# Interface mutations in a minibinder against a Hexamita inflata ricin B-like lectin

A loop tyrosine was the most distinctive residue of the site modeled on this ricin B-like lectin from Hexamita inflata. An 82-residue minibinder gathered side chains from its β-strands around the tyrosine and laid its helix against a separate, acidic patch. All structures were computational models, and the binding outcomes drawn from them were predictions rather than measurements.

Target sequence: MFRIIHTKSGLCLKPLSHDLNSKFALFEVTGSDDELYSTNDTHFIHERSKLVVSVNKMKELELHGFKKYNPKQKWTVEGDYIVNSFFDENIQENMVVCANGGNEQEKFRIQQC

Starting binder sequence: MFTYRLIDEGDGDSAYEVYDEAGDPVLHVLLDAGGEISVQLLWKAPASMSPEAARARRREIREAYRAEMRAVFARIRARRAQ

Predicted starting complex, target first:
Amino acid sequence: MFRIIHTKSGLCLKPLSHDLNSKFALFEVTGSDDELYSTNDTHFIHERSKLVVSVNKMKELELHGFKKYNPKQKWTVEGDYIVNSFFDENIQENMVVCANGGNEQEKFRIQQC
Amino acid sequence: MFTYRLIDEGDGDSAYEVYDEAGDPVLHVLLDAGGEISVQLLWKAPASMSPEAARARRREIREAYRAEMRAVFARIRARRAQ
């Protein structure tokens, strides 16, 4: 299991609630299990809710129900960037995906627990 | 010409695997209940490839497939409309 850490701030990616369509934000690490994710190679499964990290049509990060073949819910870690398979864009500090700009505030890392 | 096969179906969604002329799987296609198509390239960048090179290569592949993708999407939509 792991946290998803915004490198510049040290804050962790966490959903605002455990419900479908919950948005995400960055929070101080507390050790709570709502900070924890697992992976099946392509999806980030939020452990407490069992929902997955996805994006909506507005490119905002959201919790959605698992769909094996939906590329909006599939992610690849490429260096310091977490890239969405549908948009081919990476997570930004304001909880959207956007074209890679090479900026420090776009950098995320996987913290194994 | 690219060919395809239904690989999953449920809740009004259908998912397809698409093959190139050599018979290699190259895409997964989701046609959702609302009629929207989402596409996943199956090409995986080698571990040694830089992120910048991987993005550039995916862009090249999508461009190379553009005409065949449009044709396959049209066939998939036409079949479900029946």

Binder residues Ile7, Asp8, Ala15 and His28 surrounded that tyrosine, target Tyr69, while the helix met target Glu78, Asp88 and Asn100. Each candidate carried binder mutations made on the running best and was compared with it.

## Lys44→Gln and Arg55→Phe

Binder loop residue Lys44 grazed target Asp41, and helical Arg55 rested against target Asn100. Mutating both was predicted to be strongly beneficial, and this candidate became the running best.

Gln44 made no stable contact, whereas Phe55 spread across target Val83, Asp88, Asn90 and Asn100. Binder Arg62 also gained a hydrogen bond to the target's Ser85 backbone. The ring plausibly helped by covering nonpolar Val83, although neither mutation was tested alone.

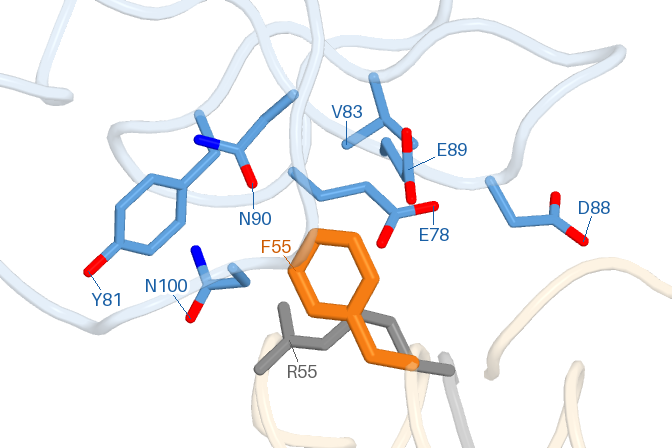
Arg55→Phe near target Val83, Asp88, Asn90 and Asn100, with the old side chain in gray, the new in orange and target residues in blue. In every panel, a dashed line is a polar contact in that particular model; the description keeps to bonds found in a majority of the models.

## Gln40→Lys, Glu52→Asp and Ala54→Ser

On the fourth strand, Gln40 lay against target Pro71, Lys74 and Ser85 and hydrogen-bonded to Lys74. Helical Glu52 and Ala54 brushed target Tyr81 and Glu78, respectively. These mutations were expected to hurt considerably.

Lys40 lost Lys74, probably because lysine cannot accept the hydrogen bond and repels a like charge. Asp52 only skimmed target Asn100. New interactions, from Ser54 to target Glu78 and from binder Glu36 to target Lys72, evidently did not compensate.

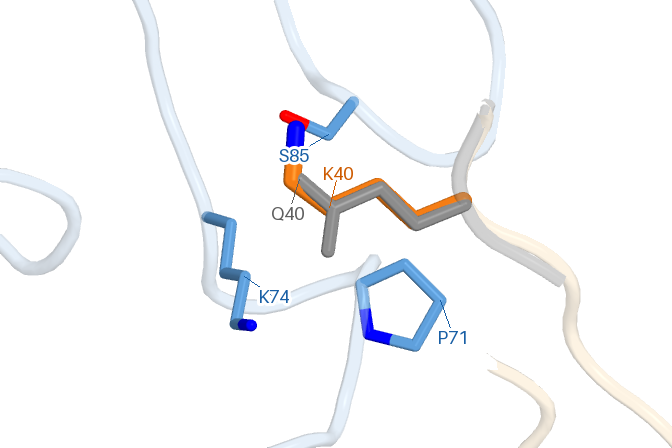
Gln40→Lys with target Pro71, Lys74 and Ser85.

## Asp8→Leu and Gln40→Trp

Asp8, on the first strand, flanked target Tyr69, and Gln40 held its hydrogen bond to target Lys74. The prediction for this candidate was severely deleterious.

No reliable complex emerged, so new contacts could not be assigned. Tryptophan is bulky and lacks glutamine's hydrogen-bond acceptor, but Leu8 may also have contributed.

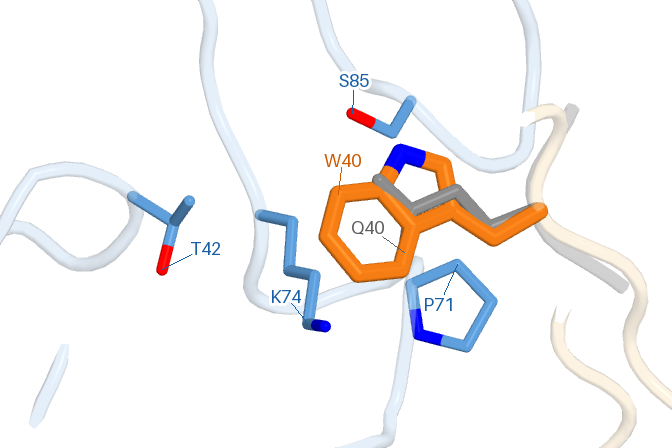
Gln40→Trp with target Pro71, Lys74 and Ser85.

## Leu30→Ser and Glu52→Val

Leu30, on the third strand, contacted target Asn70, while Glu52 lightly touched target Tyr81. Together, the mutations were expected to hurt badly.

The binder's placement became uncertain. Serine may have been too small to cover the target loop, and valine is poorly suited to helices.

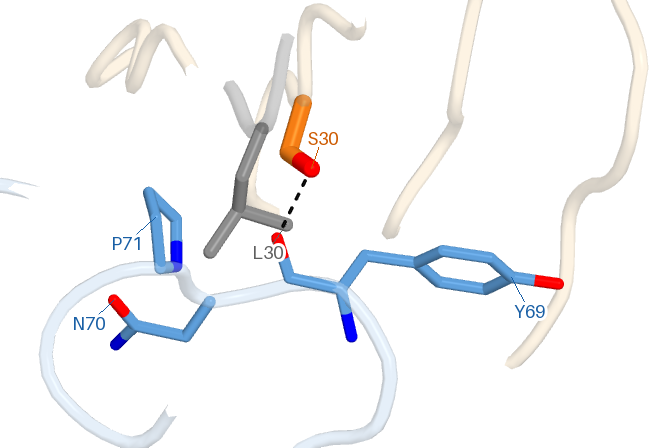
Leu30→Ser with target Tyr69, Asn70 and Pro71.

## Asp8→Leu, Ala15→Lys and Phe55→Met

Asp8 and second-strand Ala15 both bordered target Tyr69, and Phe55 covered the patch around target Val83. This combination was predicted to be highly deleterious.

The model did not settle on a dependable arrangement. A long, charged lysine might have crowded Tyr69, but both ends of the interface had changed, leaving the cause unresolved.

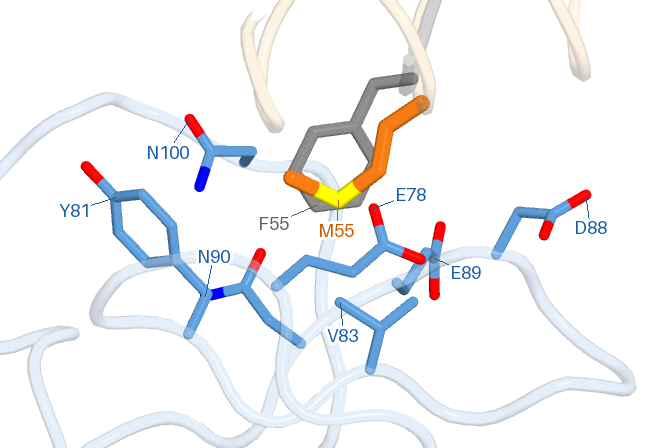
Phe55→Met with target Val83, Asp88, Asn90 and Asn100.

## Ser38→Glu, Pro51→Arg and Arg62→Asn

Fourth-strand Ser38 sat against target Pro71 and Phe86, and helical Pro51 against target Glu78 and Tyr81. Arg62, farther along the helix, formed a salt bridge with target Asp88 and hydrogen bonds to the Ser85 and Phe86 backbone. A large deleterious effect was predicted.

The binder could not be positioned with confidence. Glutamate would bring charge to a nonpolar surface, and asparagine lacks arginine's reach and charge, so several explanations were possible.

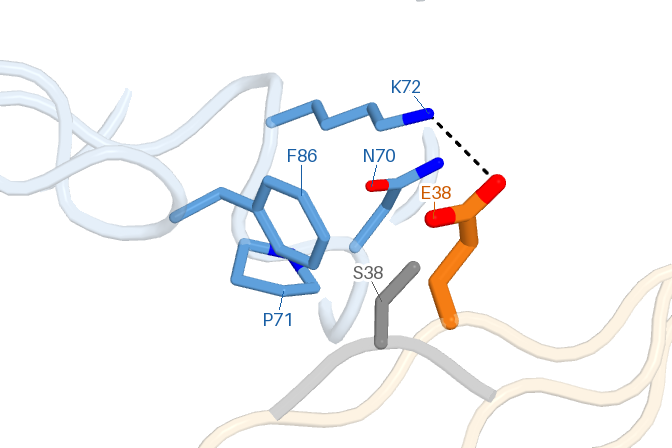
Ser38→Glu with target Pro71 and Phe86.

## Pro51→Gly and Arg62→Met

Pro51 lay on target Glu78 and Tyr81, while Arg62 engaged target Asp88 and the nearby backbone. Replacing them was expected to hurt substantially.

Gly51 retained only glancing contact and Met62 had no persistent partner, though binder Glu52 gained a hydrogen bond to target Tyr81. Losing proline's packing surface and arginine's polar interactions probably outweighed that gain.

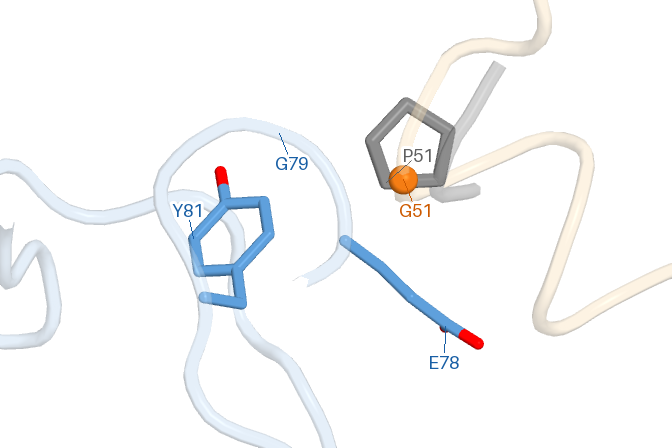
Pro51→Gly with target Glu78, Gly79 and Tyr81.

## His28→Leu and Glu52→Ile

Third-strand His28 leaned on target Tyr69, and Glu52 was in marginal contact with target Tyr81. The pair was predicted to be very deleterious.

Leu28 still met Tyr69, Ile52 grazed target Asn100, and binder Glu36 gained a salt bridge to target Lys72. These contacts did not explain the decline.

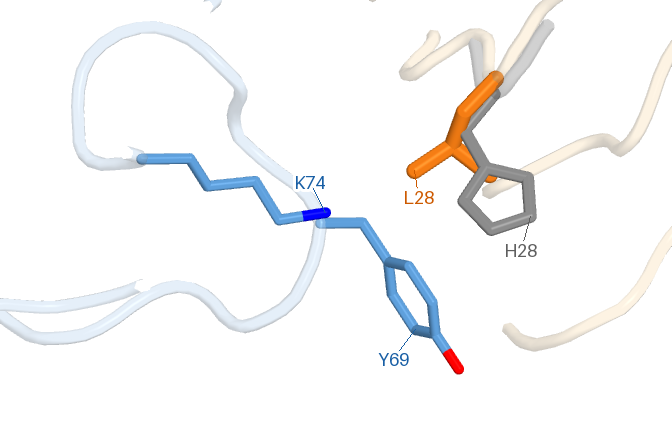
His28→Leu with target Tyr69 and Lys74.

## Glu52→Arg, Phe55→Met and Arg58→Gln

Along the helix, Glu52 brushed target Tyr81, Phe55 covered the target's Val83 patch, and Arg58 formed salt bridges with target Glu78 and Asp88. This candidate's mutations were expected to hurt greatly.

Gln58 still touched Asp88 but formed neither salt bridge. Met55 kept only target Val83 and Asn100, and Arg52 skimmed target Asn100 and Gly101. Removing a positive charge from between the carboxylates was a likely contributor.

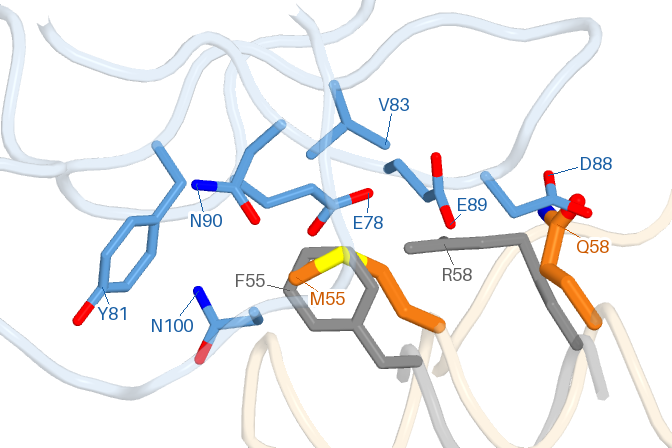
Phe55→Met and Arg58→Gln with target Glu78, Val83, Asp88 and Asn100.

## Leu30→Ser and Phe55→His

Leu30 touched target Asn70, and Phe55 spanned target Val83, Asp88, Asn90 and Asn100. For these mutations, the predicted effect was sharply deleterious.

As with the earlier Ser30 candidate, no trustworthy complex was obtained. That recurrence cast suspicion on serine, although polar histidine may also have suited Val83 poorly.

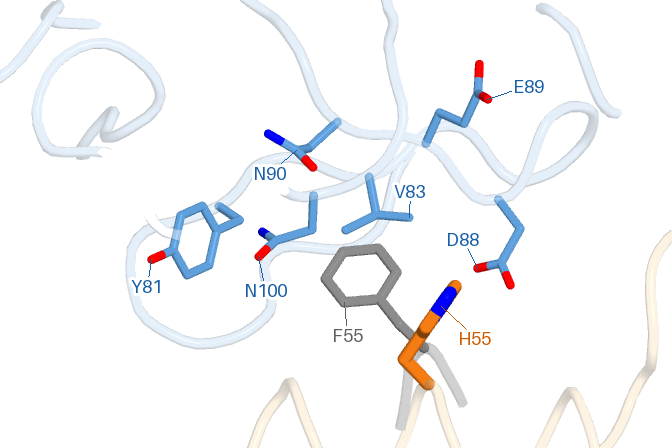
Phe55→His with target Val83, Asp88, Asn90 and Asn100.

## Leu30→Phe and Phe55→Ile

Leu30's contact was again with target Asn70, and Phe55's with the surface around target Val83. This combination was predicted to be beneficial and became the running best.

Phe30 reached target Tyr69 and Pro71 as well as Asn70, consistent with the affinity of aromatic rings for tyrosine and proline in general. Ile55 kept target Val83 and Asn100 but exchanged Asp88 and Asn90 for Glu78 and Tyr81. Binder Pro51 gained target Gly79, and binder Glu52 packed against and hydrogen-bonded to Tyr81, while Arg58 lost its bridge to Glu78. Either mutation could have supplied the benefit.

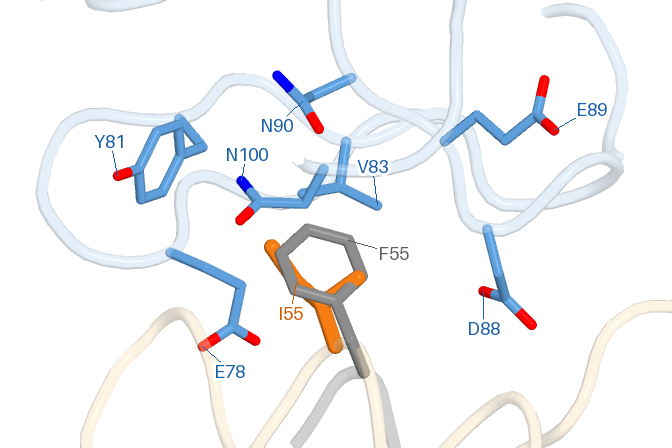
Phe55→Ile with target Glu78, Tyr81, Val83 and Asn100.

## Ala15→Val and Phe30→Met

Ala15 adjoined target Tyr69, and Phe30 extended across target Tyr69, Asn70 and Pro71. Mutating them was expected to hurt markedly.

Val15 retained Tyr69, but Met30 reached only Asn70, and binder His28 lost the tyrosine. Flexible methionine probably covered the loop less well than a ring, and the larger valine may have disturbed neighboring packing.

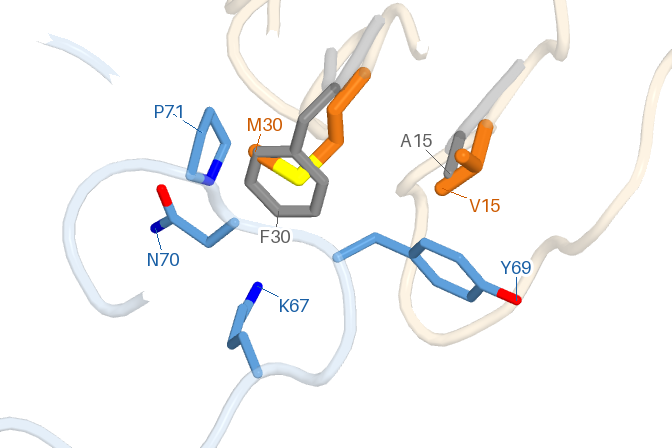
Phe30→Met and Ala15→Val with target Tyr69, Asn70 and Pro71.

## Gly35→Asp and Ile55→Phe

Gly35, on the fourth strand, had no regular target partner, whereas Ile55 contacted target Glu78, Tyr81, Val83 and Asn100. The result was predicted to be strongly deleterious.

The binder shifted, leaving Phe55 against Glu78 alone and Asp35 without a stable contact. Binder Ala15 and Phe30 left target Tyr69, and Phe30 met target Phe86. Binder Asp11 replaced Asp13 in pairing with target Lys67, and binder Asp32 paired with target Lys72. Because Phe55 had been accommodated earlier, loss of glycine's backbone freedom was a plausible, unproven cause.

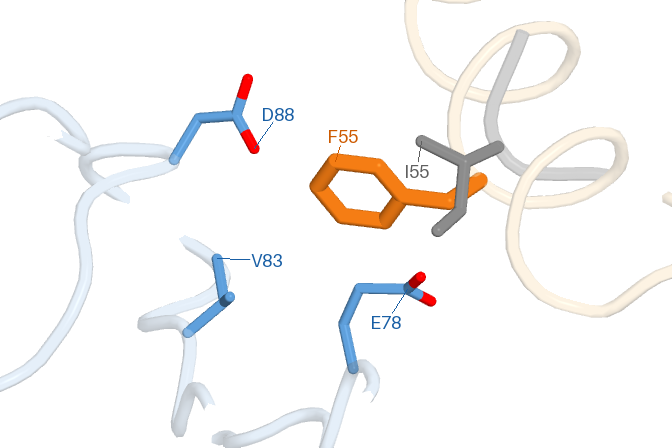
Ile55→Phe with target Glu78, Val83 and Asp88, the old binder superposed on the new pose.

## Val39→Leu and Glu52→Gly

Fourth-strand Val39 lightly touched target Pro71, Ser85 and Phe86, while Glu52 packed against and hydrogen-bonded to target Tyr81. These changes were expected to hurt a great deal.

Leu39 only grazed Pro71 and Ser85, and Gly52 traded Tyr81 for a faint contact with target Asn100. Binder Gln40 lost Pro71, Ser85 and its hydrogen bond to target Lys74. Leucine may have displaced the strand, and glycine may have loosened the helix.

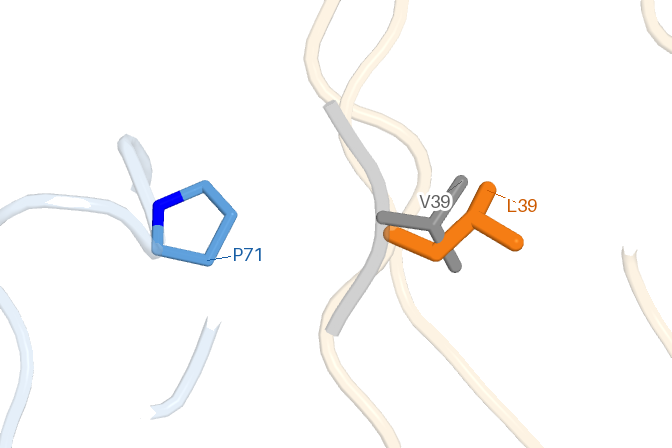
Val39→Leu with target Pro71.

## Val39→Pro, Ile55→Phe and Arg79→Glu

Val39 brushed target Pro71, Ser85 and Phe86, Ile55 lay on target Glu78, Tyr81, Val83 and Asn100, and the binder's helical Arg79 had no lasting contact. This candidate's mutations were expected to help, making it the running best.

Pro39 settled against Phe86, Phe55 covered Val83, Asp88 and Asn100, and Glu79 remained unengaged. Binder Arg58 regained its bridge to Glu78, while Pro51 lost target Gly79 and Glu52 lost Tyr81. Proline–aromatic packing and the restored salt bridge may have helped. Ile55→Phe had now accompanied both outcomes, so it could not be credited alone.

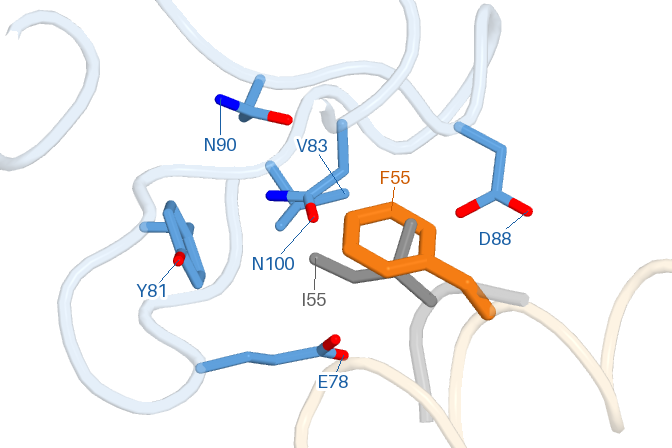
Ile55→Phe with target Glu78, Tyr81, Val83, Asp88 and Asn100.

## Pro51→Lys and Arg62→Asp

Pro51 rested on target Glu78 and Tyr81, and Arg62 formed a salt bridge with target Asp88. The double mutation was predicted to be heavily deleterious.

Lys51 paired with Glu78 but lost Tyr81, and Asp62 had no stable contact, plausibly being repelled by Asp88. Binder Pro39 lost target Phe86, and Gln40 no longer packed against target Lys74 or Ser85. New bonds from binder Gly10 and Asp11 to target Lys67 did not offset these losses.

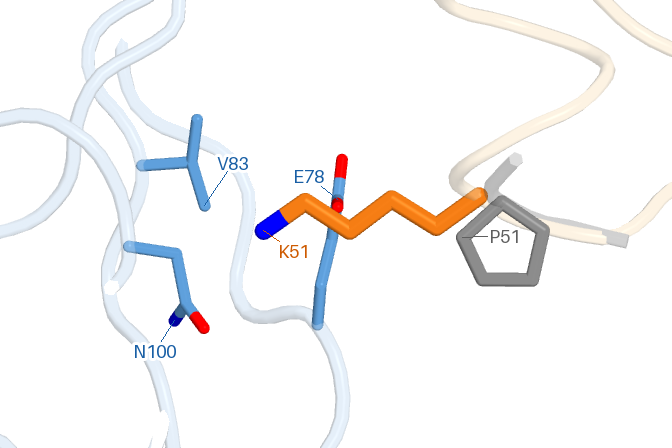
Pro51→Lys with target Glu78, Val83 and Asn100, the old binder superposed on the new pose.

## The overall best design and what the predictions favored

The overall best design carried Leu30→Phe, Val39→Pro, Lys44→Gln, Arg55→Phe and Arg79→Glu. Its interface was modeled with confidence, and it was predicted to bind far better than the start.

Final binder sequence: MFTYRLIDEGDGDSAYEVYDEAGDPVLHVFLDAGGEISPQLLWQAPASMSPEAAFARRREIREAYRAEMRAVFARIRAERAQ

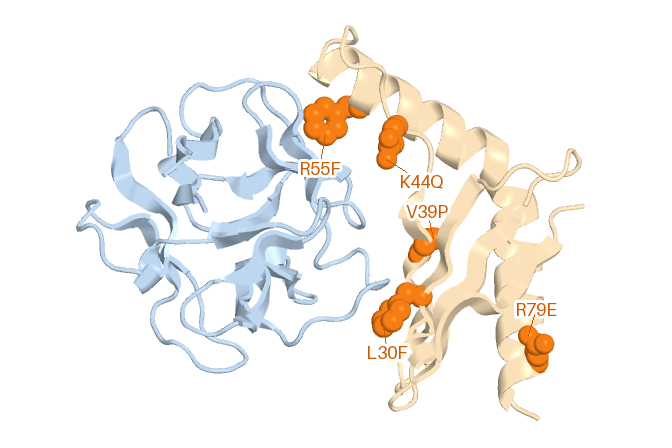
The final complex, with the target in pale blue, the binder in pale orange and side chains that differ from the start as orange spheres.

At the target's Tyr69 loop, the predictions favored an aromatic ring at binder position 30, alongside the original Ile7, Asp8, Ala15 and His28. Compact Ser38 and Pro39 suited target Phe86, and neutral Gln40 accepted a hydrogen bond from target Lys74. Acidic Asp13 and Glu36 complemented target Lys67 and Lys57/Lys72, respectively.

On the helix, the predictions favored phenylalanine or isoleucine at position 55 over target Val83, and proline at 51 against target Tyr81. They also favored arginines at 58 and 62, facing the acidic Glu78 and Asp88 patch.

Choices to avoid included serine or methionine at 30, lysine or tryptophan at 40, methionine or histidine at 55, and replacing Gly35, Pro51 or either arginine. New salt bridges did not rescue candidates that lost established packing. Since every candidate combined mutations, these preferences remained inferences.